Target, a tyrosine recombinase from Escherichia coli (possibly a single domain of it): MKNKADNKKRNFLTHSEIESLLKAANTGPHAARNYCLTLLCFIHGFRASEICRLRISDIDLKAKCIYIHRLKKGFSTTHPLLNKEVQALKNWLSIRTSYPHAESEWVFLSRKGNPLSRQQFLPYYLDFRW

Starting minibinder, 66 residues: DDEIEDKISNAEDKLWFLKLFAGYYQLQPSLSEEEKKEIAKEYKKKIKETEEELKRLKEERARLQQ

In silico complex, binder last:
């Protein structure tokens, strides 16, 4: 039976559990960015390199969808966005307007307005993959 | 200077992710209660160390702005 085995797997979280974790970690000047980035990774299974290269043009908030570029042997696809993801994106994009280089094509910006570095998030991000 | 702002920014992000993963591991059904206790102790230590580092960096920033 899958249900018992699924409850024992490390990478099995409900959406409610994910939201509770994200809400509890809401600190620091980049909290909205980190919240949004992490929620997208949980829901859509982004790799670190994929989420760091997410572009504004990959997101359609009106249609509630997101285009996911797979950099290796996976197929690029369009995924629906949950209402909670739309809200997290709206919140982050509003705050993003005050970052340097806010005209940039990259959704997630560093303090200096550059695309986020994989190196900064890779050790922590790999724990999500488990 | 800009170096100090980078260090503060990086420490703030580190703290954010440490708090996230501290909670994440407590929700893993494959971990025993003993394993969860050891992980919680380790993350509590890392969080405290990072908070102290952040305090020192912010004090350094204040001195540089005098």
């Amino acid at each position: 039976m899958k249900n018992k085995a699924d409850n024992k797997k490390r990478n099995f979280l409900t959406h409610s559990e994910i939201e509770s974790l994200l809400k509890a970690a809401n600190t620091g000047p980049h909290a909205a960015r980190n919240y949004c980035l992490t929620l997208l990774c949980f829901i859509h299974g982004f790799r670190a390199s994929e989420i760091c290269r997410l572009r504004i043009s990959d997101i359609d908030l009106k249609a509630k969808c997101i285009y996911i570029h797979r950099l290796k042997k996976g197929f690029s696809t369009t995924h629906p966005l949950l209402n909670k993801e739309v809200q997290a994106l709206k919140n982050w994009l509003s705050i993003r307007t005050s970052y340097p280089h806010a005209e940039s094509e990259w959704v997630f910006l560093s303090r200096k307005g550059n695309p986020l570095s994989r190196q900064q998030f890779l050790p922590y991000y790999l724990d999500f993959r488990w | 200077d800009d170096e100090i702002e980078d260090k503060i920014s990086n420490a703030e992000d580190k703290l954010w992710f440490l708090k996230l993963f501290a909670g994440y591991y407590q929700l893993q059904p494959s971990l025993s209660e003993e394993e969860k206790k050891e992980i919680a102790k380790e993350y509590k230590k890392k969080i405290k160390e990072t908070e102290e580092e952040l305090k020192r960096l912010k004090e350094e920033r204040a001195r540089l702005q005098q």

The site was mostly helical, and the binder lay against it with its first helix. At one end, binder D2, D6 and D13 met a basic patch formed by target R33, R111 and K112. In the middle, binder W16 and F17 sat around target A25, N34 and F121. Farther along, binder L20, F21, Y24 and L27 covered a hydrophobic surface that included target L13, L21, F42 and F128. All structures and outcomes here were computed, and none was measured in an experiment.

The first mutant, E to I at position 12, came out far behind the starting design in the prediction. Binder E12 had rested against target P29, whereas isoleucine found no stable contact. The pose shifted, and binder W16 lost its hydrogen bond to the backbone of target A25 and its contact with target T38. A side chain that branches next to the backbone may have fitted poorly against this target loop. The starting sequence remained the baseline, meaning the best design so far and the parent of the next mutant.

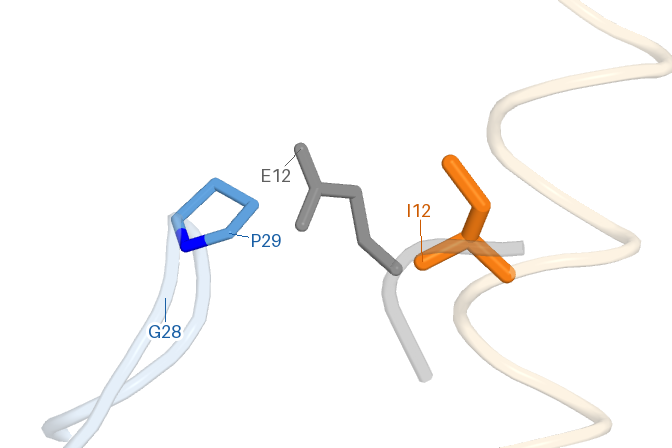
E to I at position 12 near target G28 and P29, with the old side chain gray, the new one orange and target residues blue. The close-ups each come from a single predicted structure, whose polar contacts are dashed; some don't hold up in repeat predictions, and the text doesn't count them.

With D to Y at position 13, the modelled interaction got much weaker. Binder D13 had formed a salt bridge with target R33 and a hydrogen bond with target N34, and the mutant could not be placed on the target reliably. Lost charge, added bulk or both could have been responsible.

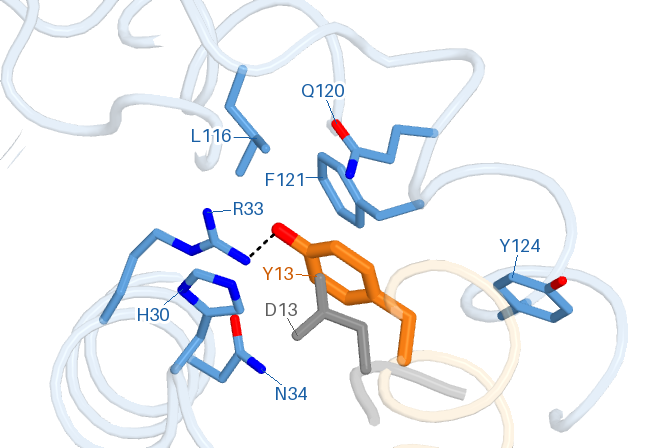
D to Y at position 13, with target H30, R33, N34, F121 and Y124.

D to H at position 13 also fell far behind in the prediction, again without a dependable pose. Histidine is smaller than tyrosine and can form hydrogen bonds, but it offers no negative charge to target R33. Together, the two swaps suggested a need for a compact, acidic side chain here.

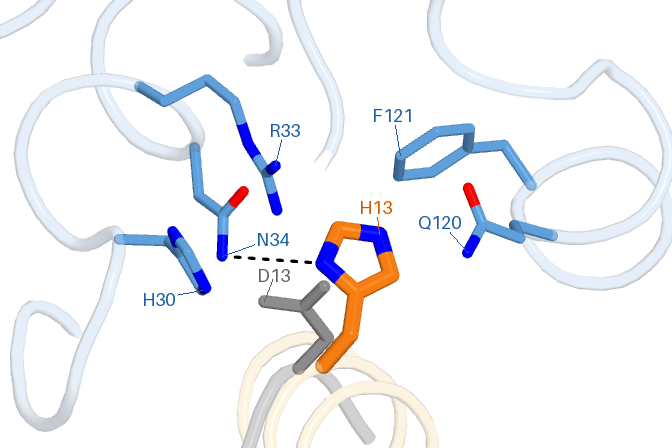
D to H at position 13, with target H30, R33, N34, Q120 and F121.

Swapping W to Y at position 16 put the mutant ahead in the prediction, and it became the baseline. Tryptophan had spread across target L22, A25, A31, N34, Y35 and T38, with a hydrogen bond to the A25 backbone. Tyrosine lay against target A25, T27 and N34 and bonded to the backbone of target Y35 instead. Elsewhere, binder Y43 gained a hydrogen bond to the backbone of target Y124, while binder L20 lost touch with target L22. The smaller ring and its hydroxyl probably suited this partly polar pocket better.

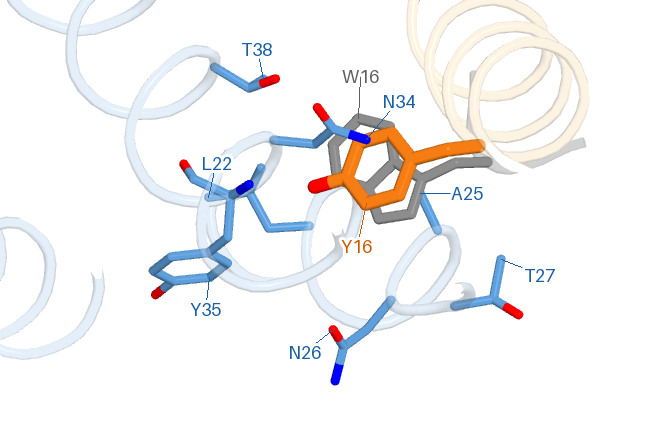
W to Y at position 16, among target L22, A25, T27, N34, Y35 and T38.

Next came D to M at position 6, which left the modelled interaction far weaker than the new baseline's. The aspartate had formed salt bridges with target R111 and K112, while methionine only grazed R111. The hydrogen bond from binder Y43 disappeared too. The likeliest cause was the loss of a negative charge facing the basic target loop.

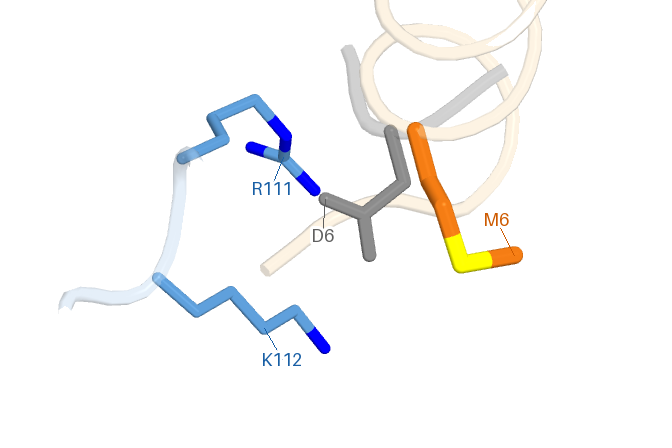
D to M at position 6, beside target R111 and K112.

F to N at position 17 finished far behind in the prediction. The binder's phenylalanine had nestled against target N34 and F121, and with asparagine no reliable complex emerged. A small polar amide presumably could not replace a hydrophobic ring in the middle of the interface.

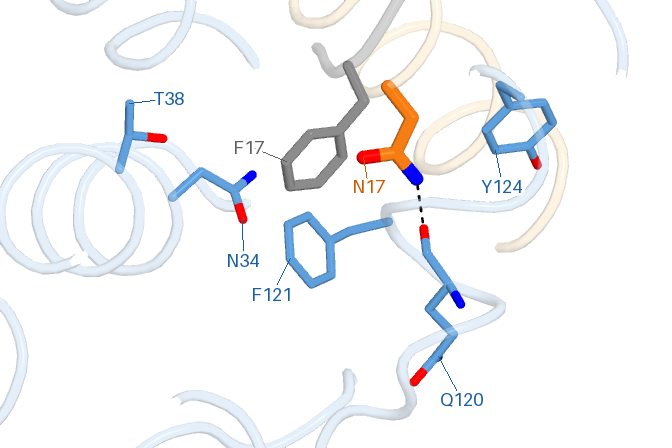
F to N at position 17, with target N34, T38, Q120, F121 and Y124.

In the binder's second helix, I to L at position 39 came out about level with the baseline and was not kept. Isoleucine had touched target W130, and leucine made no lasting contact, so that interaction appeared to contribute little.

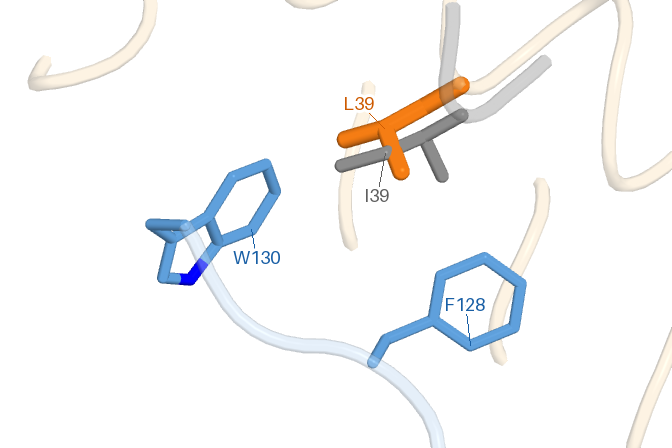
I to L at position 39, near target F128 and W130.

The modelled interaction got weaker with K to G at position 14. Binder K14 had lain against target Y124, which glycine scarcely reached, and binder Y43 lost its hydrogen bond to the same residue. Lysine's long carbon chain can cover an aromatic ring, and glycine also tends to destabilize helices, so either effect might have contributed.

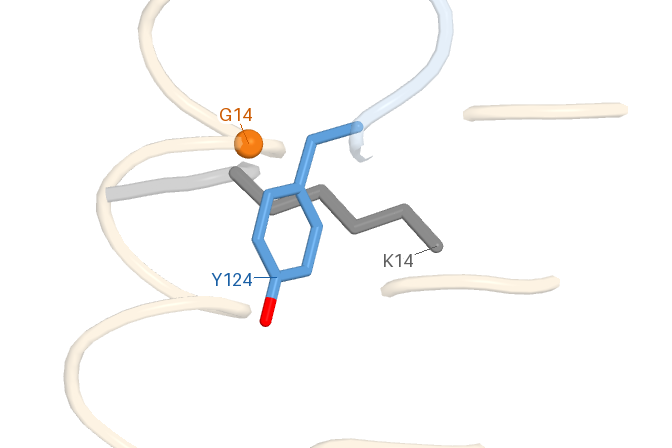
K to G at position 14, next to target Y124.

Y to R at position 43 left the prediction essentially unchanged, and the baseline stood. Arginine held no steady contact, giving up tyrosine's hydrogen bond to the target Y124 backbone and its contact with target F128. Binder L18 also left target Y124, while binder L20 regained target L22. The Y43 bond thus looked dispensable, making it a doubtful explanation for the setbacks at positions 6 and 14.

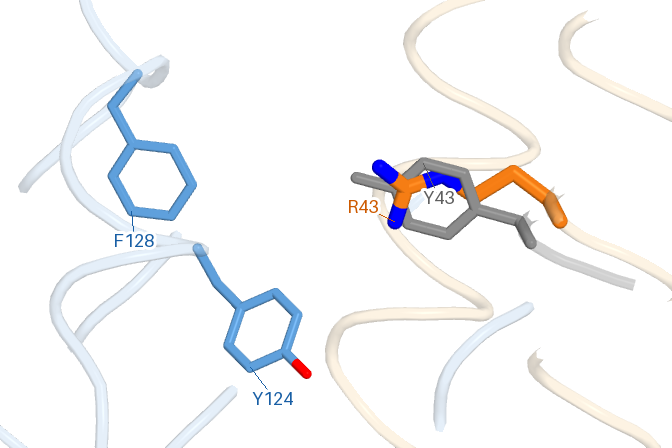
Y to R at position 43, with target Y124 and F128.

The mutant with S to Q at position 30 roughly tied with the baseline and was set aside. Serine, in a binder loop, had no regular partner on the target, and the longer glutamine merely brushed target N11.

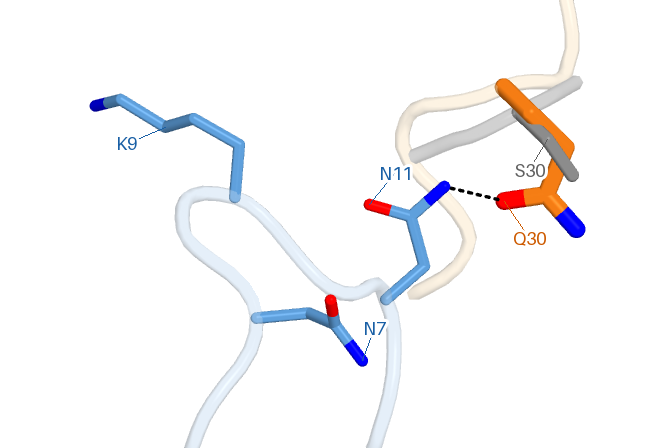
S to Q at position 30, near target N7, K9 and N11.

With E to Y at position 12, the modelled interaction got stronger, and this swap joined Y16 in the baseline. Tyrosine lay against target G28 and P29, as glutamate had in the parent. The new contacts appeared nearby: binder Y16 gained hydrogen bonds to target T38 and the target N34 backbone, and binder F17 reached T38. Aromatic rings often stack well on proline and on the exposed backbone at glycine. Since isoleucine had removed the same charge with the opposite result, shape seemed the better explanation, although that earlier mutant still carried W16.

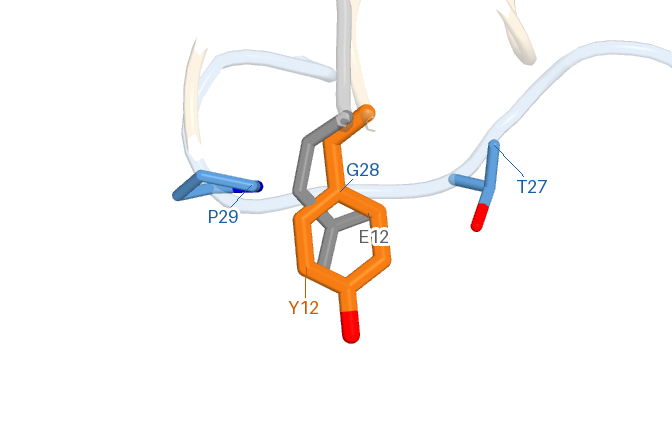
E to Y at position 12, against target T27, G28 and P29.

D to N at position 1 made no real difference to the prediction and was not carried forward. Neither residue at the binder's tip engaged the target steadily. Binder F17 picked up target P123, binder F21 lost target Y125, and binder Y43 lost its hydrogen bond, with no apparent net effect.

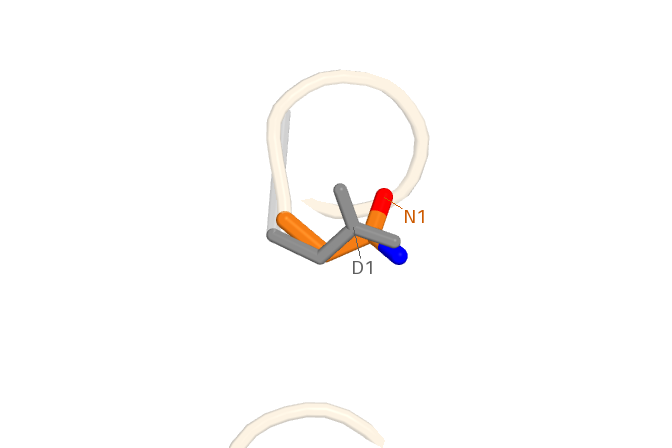
D to N at position 1, with no target residue close enough to draw.

For T to V at position 50, the modelled interaction held about steady, so the baseline stayed. This position in the second helix had no persistent target contact with either side chain.

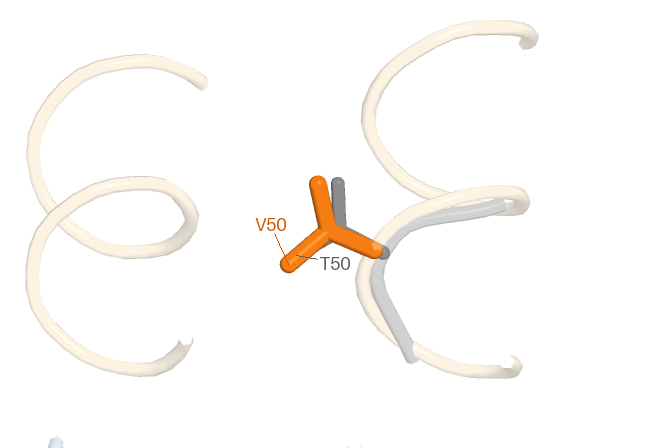
T to V at position 50, with no target residue in drawing range.

A to K at position 62 likewise came out about even and was dropped. Near the far end of the second helix, neither alanine nor the added positive charge found a regular partner on the target.

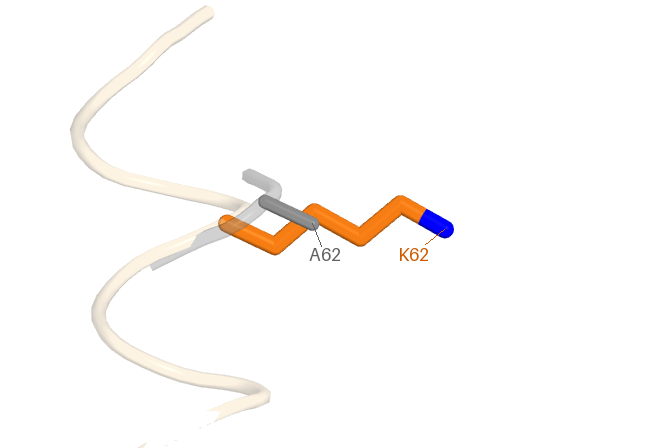
A to K at position 62, with no target residue near enough to show.

The swap of K to I at position 19 came out ahead in the prediction and entered the baseline alongside Y12 and Y16. Lysine had touched target A25, whereas isoleucine covered both A24 and A25. Binder Y16 gained contact with target A31 but lost its hydrogen bonds to target N34 and T38, and binder F17 moved off T38. A compact hydrophobic side chain plausibly matched the alanine methyl groups better than lysine did, and those hydrogen bonds were evidently not essential.

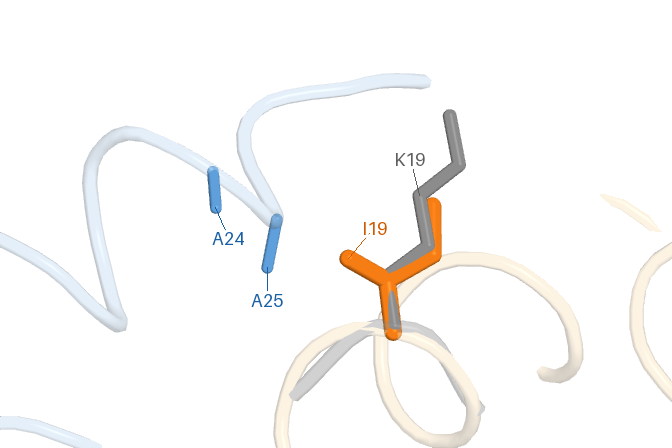
K to I at position 19, over target A24 and A25.

F to I at position 17 made the modelled interaction much weaker. Phenylalanine had contacted target N34, F121 and Y124. Isoleucine kept F121 and Y124 but traded N34 for target Y125, while binder L15 lost target T27 and binder Y16 lost target A31. Taken with the asparagine mutant, this suggested that hydrophobicity alone was insufficient and that the ring's reach and flat shape mattered.

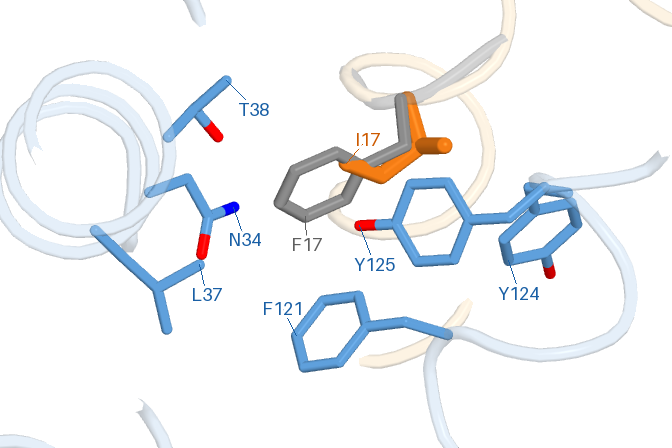
F to I at position 17, among target N34, L37, T38, F121, Y124 and Y125.

The best design overall combined E to Y at position 12, W to Y at position 16 and K to I at position 19. It came out far ahead of the start in the prediction, with a confidently modelled interface.

Final sequence: DDEIEDKISNAYDKLYFLILFAGYYQLQPSLSEEEKKEIAKEYKKKIKETEEELKRLKEERARLQQ

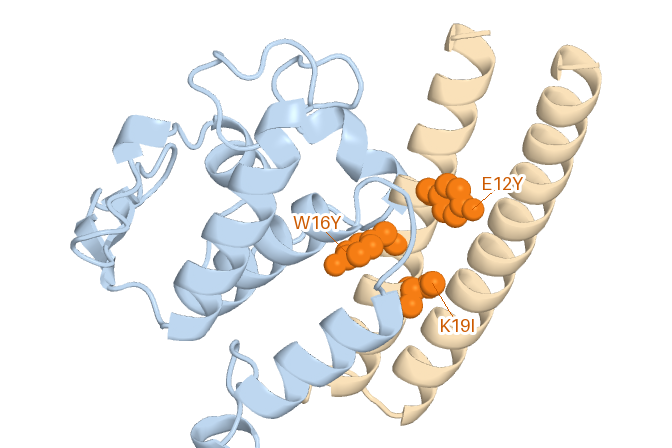
The whole final complex, with the target pale blue, the binder pale orange and the side chains that differ from the start as orange spheres.

For this target, the predictions favored a helix with an acidic end, an aromatic middle and a hydrophobic stretch beyond. Aspartate was preferred at binder positions 6 and 13, facing target R111 and R33. In the middle, the preferred residues were tyrosine at 12 against target G28 and P29, tyrosine at 16 bonding to the target Y35 backbone, and phenylalanine at 17 against target N34, F121 and Y124. Isoleucine at 19 suited target A24 and A25, and position 14 did better with a side chain that reached target Y124. Binder D2, S9, L20, F21, Y24 and L27 also lined the modelled interface, but were never swapped, so their preferences remained untested.

The predictions argued against replacing the aspartates at binder positions 6 and 13 with larger neutral residues, and against isoleucine at 12, glycine at 14 or losing the ring at 17. The swaps tried at the binder's tip, in its loop and along its second helix changed little, so the predicted gains came from matching side chain shape and chemistry along the first helix.